Client: The target is a PPIase cyclophilin-type domain-containing protein from Eubrachyura.

Target sequence: MLVMDDLHQLSTQMKELVPACPPCLVFMDLAWPGSARRRVLIHLTHDTPRGQQFLLLCTGQQGPSYANTRLFKLVKEGRPGERVWGGDYEYNNGMGGAALLPDLDKGEYGKSTKAGGLWWWWGRGPARGAQFTITINDCPKGVERPVFGEVVEGLDSVEAAARHRPITEVTVVECGVVLWN

Starting minibinder: MTELDIEVTFRLLRSLGISKEELIEYARELARKIVKELGLENVEVNIHIALTSSGSIYIIIRIIERDE

A model of the two together, with the target as the first chain:
């Protein structure tokens, strides 16, 4: 067990290594009943407001974090554009997840149809602005999404999570930012 | 592919006074020990050092079958 002072000093020193903004690498560990925890590595590709916010929620440095949040929805199961939703750190059911940052639509987002993309819709208000989608199956031809990141390892873990019923038992049991690789 | 793909995570709860360089070398030493103890050959080792949302340090070691 760490003593209070030791933990504080370590956290302070390590916080100086935290990237201020994308591009950067973050992770989430997914778990559900009957599974060992499974790691998902996500590259936050460009310095966009949603990427900045995702980083803040992975580190928890403003208080709220994605730790202990659930995947609360599966959309288009088994079809092109299949995806999971998460990020409601307030109510863990899709009713919340208030944005931490203003102006989420202002940025140079990527456009992608491919599985592994992390994105959220344009024009979302602040009340649910921290929510996100991970695409599992490529979108239909010609349908692009405004991505702020991509799964670079562990997409199979997201796919496995999407098969679990009920999906709301899938939890982000830990998350964070890669400091060195 | 389902050949060799192993991932081990060490949670560092107490590391007061350790430098960044010392932490990296410790991670490399852990990786070398795992490879040796498991008798693995012709593998690629990837190491990530990460800060969790709870303030812990993770040393993540992934060992994958080398293409060659």
């Amino acid at each position: 067990m760490l003593v209070m002072d030791d933990l504080h000093q370590l956290s302070t020193q390590m916080k100086e290594l935290v990237p201020a903004c994308p591009p950067c690498l973050v992770f989430m560990d997914l778990a559900w009943p009957g599974s060992a925890r499974r790691r998902v590595l996500i590259h936050l590709t460009h310095d966009t407001p949603r990427g900045q916010q995702f980083l803040l929620l992975c580190t928890g440095q403003q208080g709220p974090s994605y730790a202990n949040t659930r995947l609360f929805k599966l959309v288009k199961e088994g079809r092109p554009g299949e995806r999971v939703w998460g990020g409601d750190y307030e109510y863990n059911n899709g009713m919340g997840g208030a944005a931490l940052l203003p102006d989420l639509d202002k940025g140079e987002y990527g456009k992608s149809t491919k599985a592994g993309g992390l994105w959220w819709w344009w024009g979302r208000g602040p009340a649910r602005g921290a929510q996100f989608t991970i695409t599992i199956n490529d979108c239909p031809k010609g349908v692009e999404r405004p991505v702020f990141g991509e799964v670079v390892e562990g997409l199979d873990s997201v796919e496995a999570a999407a098969r679990h019923r009920p999906i709301t038992e899938v939890t982000v049991v830990e998350c964070g930012v890669v400091l060195w690789n | 592919m389902t050949e060799l793909d192993i991932e081990v995570t060490f949670r560092l709860l107490r590391s007061l006074g350790i430098s960044k360089e010392e932490l990296i070398e410790y991670a490399r030493e852990l990786a070398r020990k795992i490879v040796k103890e498991l008798g693995l050959e012709n593998v690629e080792v990837n190491i990530h050092i990460a800060l969790t949302s709870s303030g812990s340090i993770y040393i993540i070691i992934r060992i994958i079958e080398r293409d060659e």

Consultant: All structures and binding outcomes here are computed predictions, not experimental measurements.

Client: Take binder Arg14 to Leu, Leu16 to Ile and Ser53 to Gln. Arg14 has no steady contact, Leu16 grazes target Asp6 and Gln9, and Ser53 hydrogen-bonds to target Glu174 and Cys175. Is this variant predicted to be stronger or weaker than the start?

Consultant: Weaker, so the start stays. Leu14 meets target Leu10, Gln13 and Met14, Ile16 meets target Gln9, and Gln53 reaches target Thr59, Ser65 and Ala67. But the pose shifts, and binder Thr9 loses its hydrogen bond to target Arg39. No single change can be blamed.

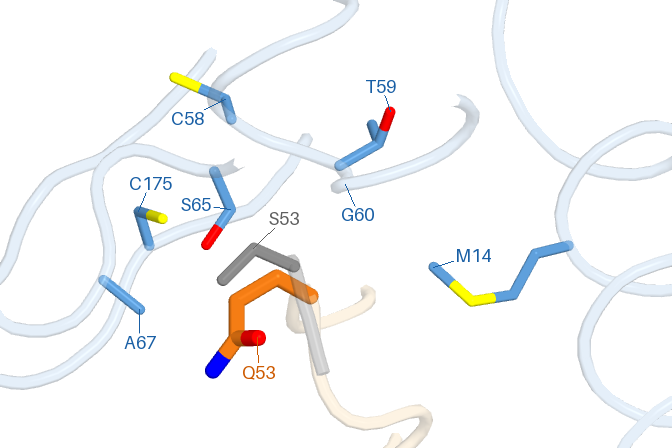
Binder Ser53 to Gln near target Thr59, Ser65, Ala67 and Cys175, with the old side chain gray, the new one orange and target residues blue. In every panel, a dashed line is a polar contact in that particular model; the text counts only contacts that most of the models share.

Client: Would changing that loop residue alone, Ser53 to Val, be a predicted gain or loss?

Consultant: Neither. Val53 gives up the bond to target Glu174, touches target Thr59 and keeps the backbone bond to Cys175. The serine hydroxyl seems dispensable.

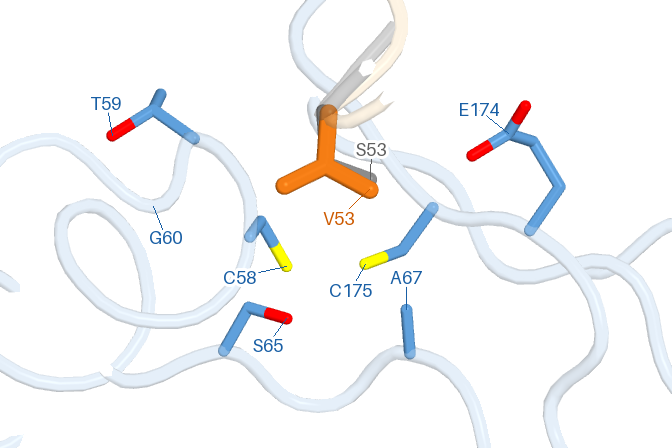
Binder Ser53 to Val near target Thr59, Glu174 and Cys175.

Client: Binder Leu12 and Gly55 both brush target Leu10. Can Leu12 to Glu, Ser53 to Thr and Gly55 to Glu out-bind the start?

Consultant: No, the prediction falls far short, and no reliable pose emerges. Putting negative charges near a hydrophobic leucine may be costly, but there are no contacts to confirm that.

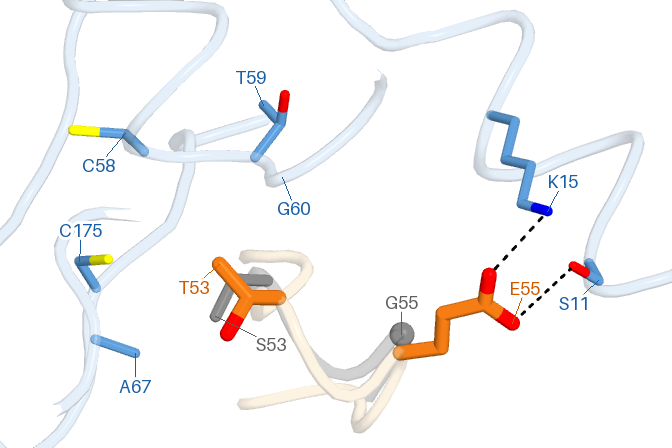
Binder Ser53 to Thr and Gly55 to Glu near target Lys15, Thr59 and Cys175.

Client: What about Leu16 to Gln, Arg28 to Met and Tyr58 to Trp? Binder Arg28 skims target Trp180, and Tyr58 rests on target Phe27 and Glu174. Stronger or weaker?

Consultant: Neither; predicted binding is equivalent. Met28 settles against target Trp180, Trp58 keeps the tyrosine's partners, and Gln16 only grazes target Asp6. Binder Ala50 loses target Val178, so small effects may cancel.

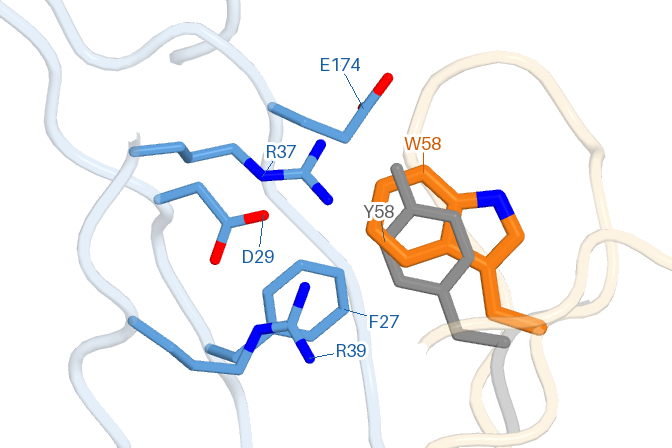
Binder Tyr58 to Trp near target Phe27 and Glu174.

Client: Binder Glu7, on the first strand, forms a salt bridge with target Arg39 but lies near the like-charged target Glu153. Is Glu7 to Leu a gain or a loss?

Consultant: A large predicted loss. Leu7 hardly reaches target Arg37 and Arg39, and binder Thr9 also lets go of Arg39. The salt bridge apparently outweighs any repulsion from Glu153.

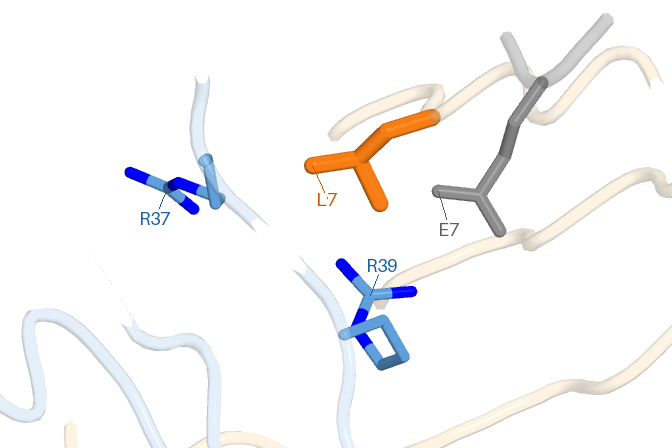
Binder Glu7 to Leu near target Arg37 and Arg39, with the old binder laid onto the new pose.

Client: Can Ser53 to Gln alone, replacing the serine beside target Glu174 and Cys175, beat the start?

Consultant: No, the prediction is a tie. Gln53 keeps both hydrogen bonds and adds target Thr59, Ser65 and Ala67, to no evident benefit. The earlier setback with Gln53 therefore probably involved the accompanying changes.

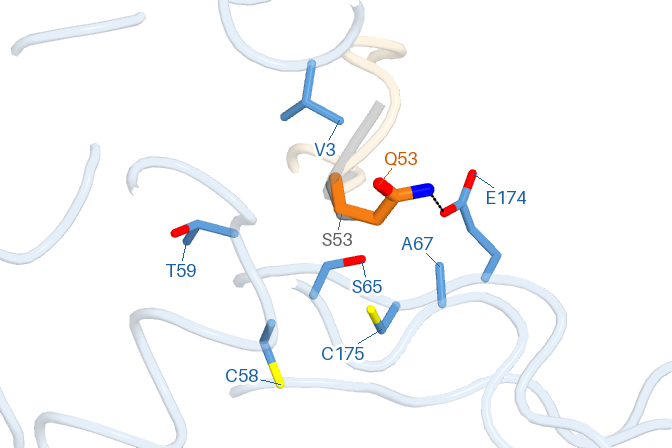
Binder Ser53 to Gln near target Thr59, Ser65, Ala67 and Glu174.

Client: Consider Leu16 to Ile, His48 to Leu and Ser54 to Val. Binder His48, on the second strand, touches target Val178 and Asn181, and Ser54 hydrogen-bonds to target Glu174. Stronger or weaker?

Consultant: Stronger in the prediction, so all three carry forward in the best design so far. Leu48 lies against target Leu41 and Asn181, while Ile16 and Val54 only brush target Leu10 and Glu174, respectively. Binder Ala50 slips off target Val178. Pairing leucine with leucine is a plausible source of the gain, though it isn't isolated.

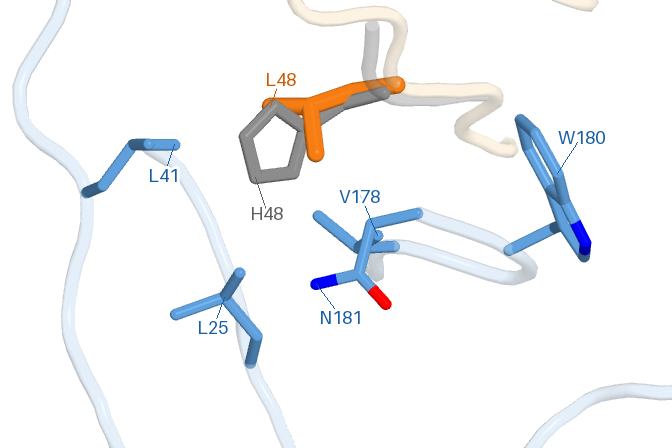
Binder His48 to Leu near target Leu41, Val178 and Asn181.

Client: Binder Thr52 sits against target Glu174. Would Thr52 to Lys be a gain or a loss?

Consultant: A predicted loss, even though Lys52 forms a salt bridge with Glu174. Binder Thr9, Leu23 and Leu48 lose target Arg39, Met14 and Leu41, respectively, while other strand contacts appear. Threonine's branched side chain favors strands and may hold this segment better.

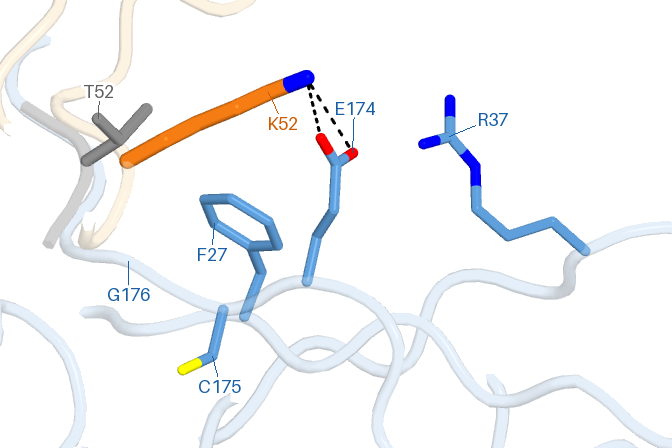
Binder Thr52 to Lys near target Phe27 and Glu174.

Client: Can Glu7 to Arg, Lys20 to Leu and Leu48 to Arg out-bind the best design so far? The old residues touch target Arg39, Leu17, and Leu41 with Asn181, respectively.

Consultant: No, it is predicted to fall far short. Both arginines form salt bridges with target Glu153, and Leu20 adds target Trp180. Yet the Arg39 bridge and the Leu41 contact disappear, and the new pairings evidently don't compensate.

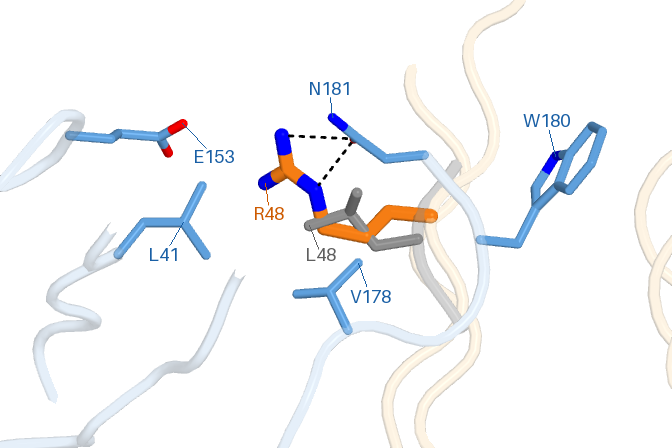
Binder Leu48 to Arg near target Leu41, Glu153, Val178 and Asn181.

Client: How about Leu12 to Ile, Ser15 to Arg and Thr52 to Ala? Leu12 grazes target Leu10, Ser15 touches target Asp6 and Leu7, and Thr52 meets target Glu174. Stronger or weaker?

Consultant: Weaker, as modelled. Ile12 has no steady partner, Arg15 moves to target Gln9, and Ala52 still touches Glu174. Alanine may support the strand less well than threonine, but the blame could be shared.

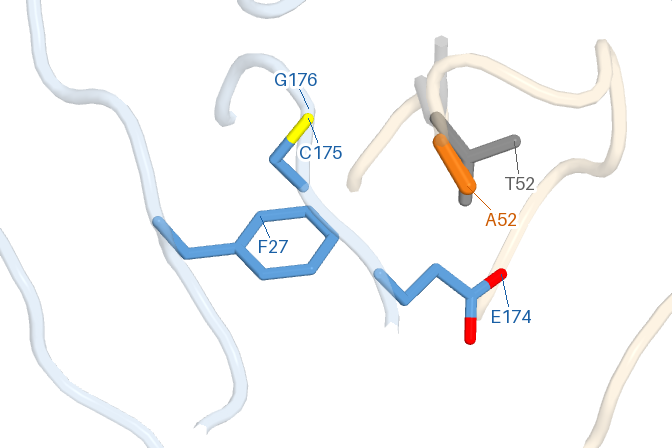
Binder Thr52 to Ala near target Phe27 and Glu174.

Client: Binder Ala50, on the second strand, touches target Phe27. Is Ala50 to Val a gain or a loss?

Consultant: A predicted gain, and it joins the best design so far. Val50 contacts both target Phe27 and Val178, while binder Leu48, Ile49 and Arg28 pick up target Val178, Leu179 and Trp180, respectively. Valine probably fills this hydrophobic patch better and steadies the strand. The gain comes despite binder Thr9 and Ser53 losing their side-chain hydrogen bonds.

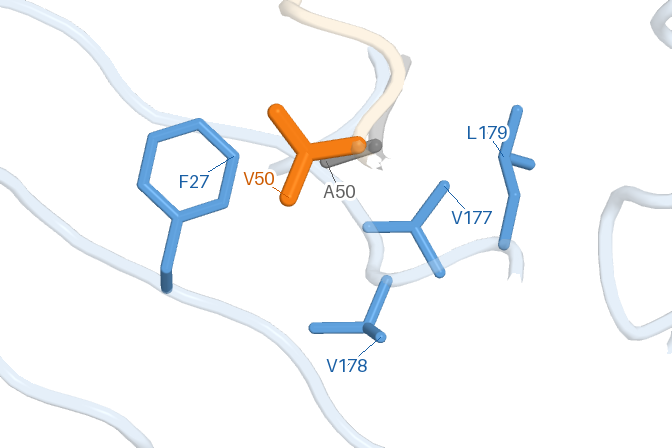
Binder Ala50 to Val near target Phe27 and Val178.

Client: Can Ser15 to Arg, Ser19 to Thr and Thr52 to Ala beat that? Ser15 now skims target Leu10 and Met14, Ser19 has no steady contact, and Thr52 remains against target Glu174.

Consultant: No, the prediction falls short. Arg15 finds no lasting partner, Thr19 brushes target Gln13, and Ala52 keeps Glu174. The contacts don't explain the drop. Arg15 and Ala52 have only appeared together, so their effects can't be separated.

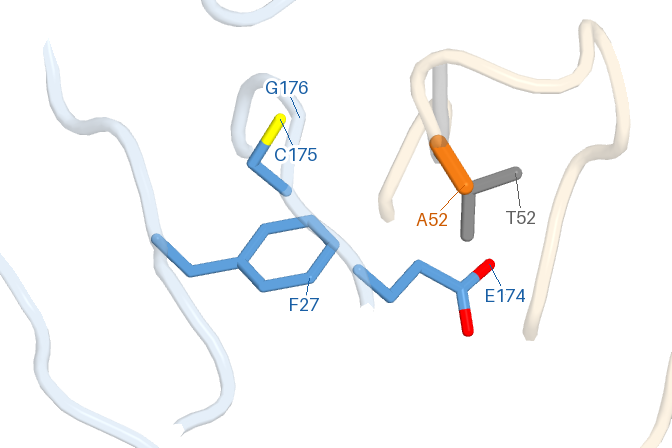
Binder Thr52 to Ala near target Glu174 and Cys175.

Client: Take Glu7 to Ile, Tyr58 to Phe and Arg62 to Gln. Binder Glu7 and Arg62 form salt bridges with target Arg39 and Glu153, respectively, and Tyr58 now only grazes target Glu174. Stronger or weaker?

Consultant: Predicted to be weaker. Ile7 and Gln62 make no steady contact, Phe58 still grazes Glu174, and the pose shifts. Losing the bridges is the likely cause, though Arg62's own share is unknown.

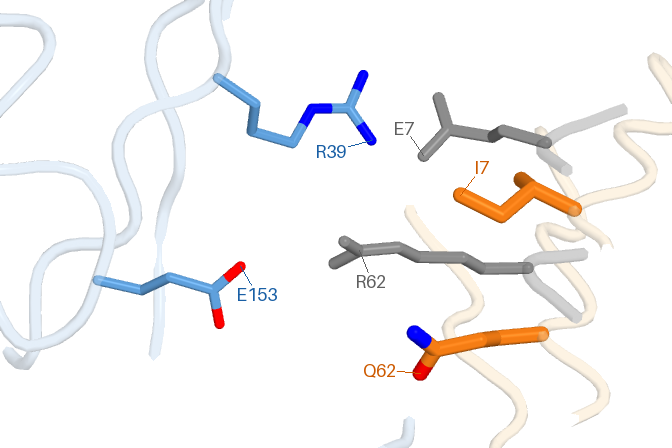
Binder Glu7 to Ile and Arg62 to Gln near target Arg39 and Glu153.

Client: In the best design so far, binder Ser53 keeps only its backbone bond to target Cys175. Is Ser53 to Gln a gain or a loss here?

Consultant: Neither, by prediction. Gln53 reaches target Ser65 and Ala67 and adds a hydrogen bond to the Cys175 backbone. Again, extra side-chain contacts from this loop position seem to count for little.

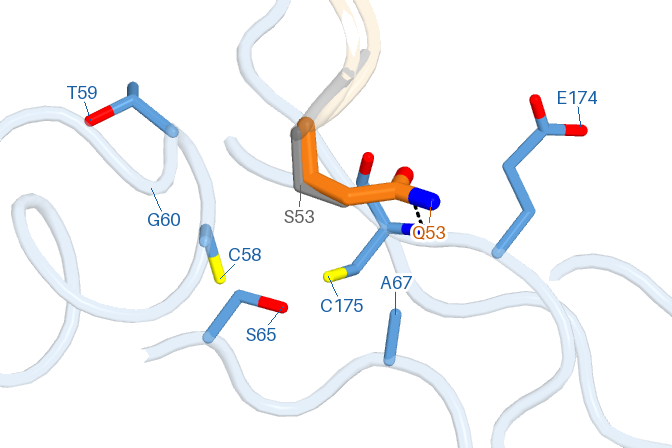
Binder Ser53 to Gln near target Ser65, Ala67 and Cys175.

Client: Can Ile24 to Val, Leu48 to Phe and Tyr58 to Trp out-bind the best design so far? Ile24, in the helix, touches target Trp180, Leu48 touches target Leu41 and Val178, and Tyr58 skims target Glu174.

Consultant: No, it is predicted to fall short. Val24 keeps Trp180, Phe48 adds target Asn181, and Trp58 lies against target Phe27 and Glu174. However, binder Leu51 and Ile57 lose their packing against target Val177 and Leu179. The bulkier rings may unsettle the strands, or the smaller valine may cover Trp180 less well.

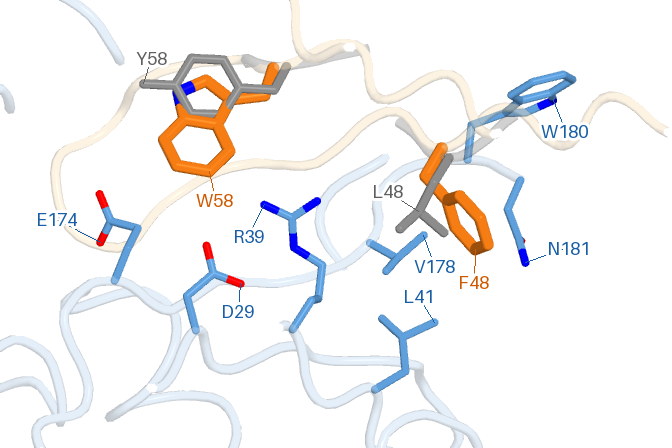
Binder Leu48 to Phe and Tyr58 to Trp near target Leu41, Glu174 and Val178.

Client: And Glu7 to Lys, at the salt bridge with target Arg39: stronger or weaker?

Consultant: Far weaker in the prediction. Lys7 ends up near the like-charged target Arg37, and binder Arg28 and Ile47 lose target Trp180. Every replacement tried at position 7 removes the negative charge and fares worse, suggesting that this charge anchors the binder.

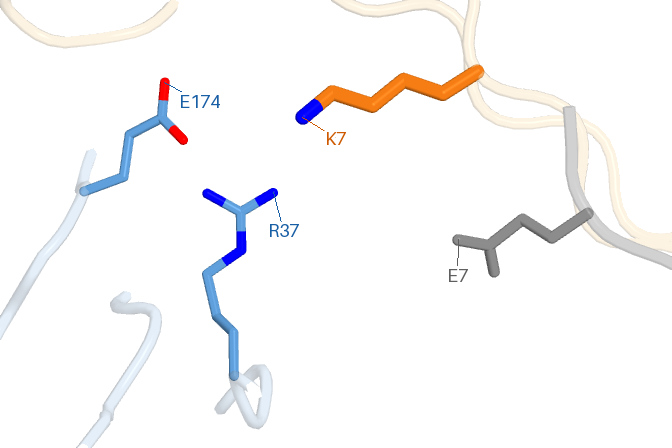
Binder Glu7 to Lys near target Arg37, with the old binder laid onto the new pose.

Client: Which design is best overall?

Consultant: The one carrying Leu16 to Ile, His48 to Leu, Ala50 to Val and Ser54 to Val. It is predicted to bind better than the start, with a confidently modelled interface.

Final sequence: MTELDIEVTFRLLRSIGISKEELIEYARELARKIVKELGLENVEVNILIVLTSVGSIYIIIRIIERDE

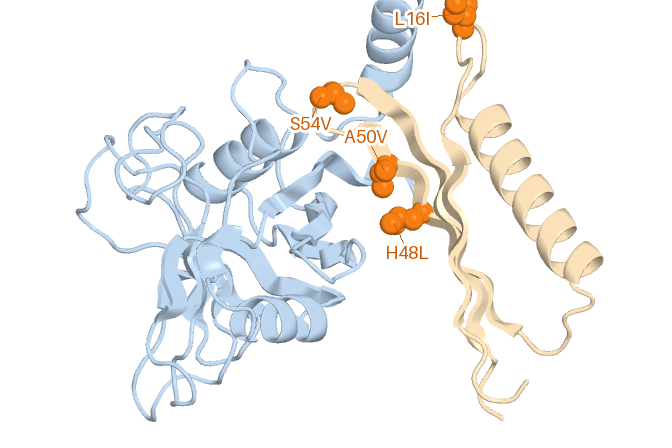
The whole final complex, with the target pale blue, the binder pale orange and side chains that differ from the start as orange spheres.

Client: What does this target want from a binder?

Consultant: The predictions favor a strand running along target Cys175 to Trp180, held by backbone hydrogen bonds from binder positions 49, 51 and 53. They favor medium-sized hydrophobic side chains there: valine at 50 against target Phe27 and Val178, and probably leucine at 48 against target Leu41. Binder Ile24, Arg28, Ile47 and Ile49 surround target Trp180, while Leu23 and Ile57 cover target Met14.

Keep Glu7 opposite target Arg39, keep Thr52 and, on thinner evidence, keep Arg62 opposite target Glu153. Binder position 53 tolerates serine, valine or glutamine. Avoid hydrophobic or positive residues at 7 and lysine at 52, and be wary of acidic residues near target Leu10. A new contact or salt bridge need not improve predicted binding, especially when it displaces existing ones.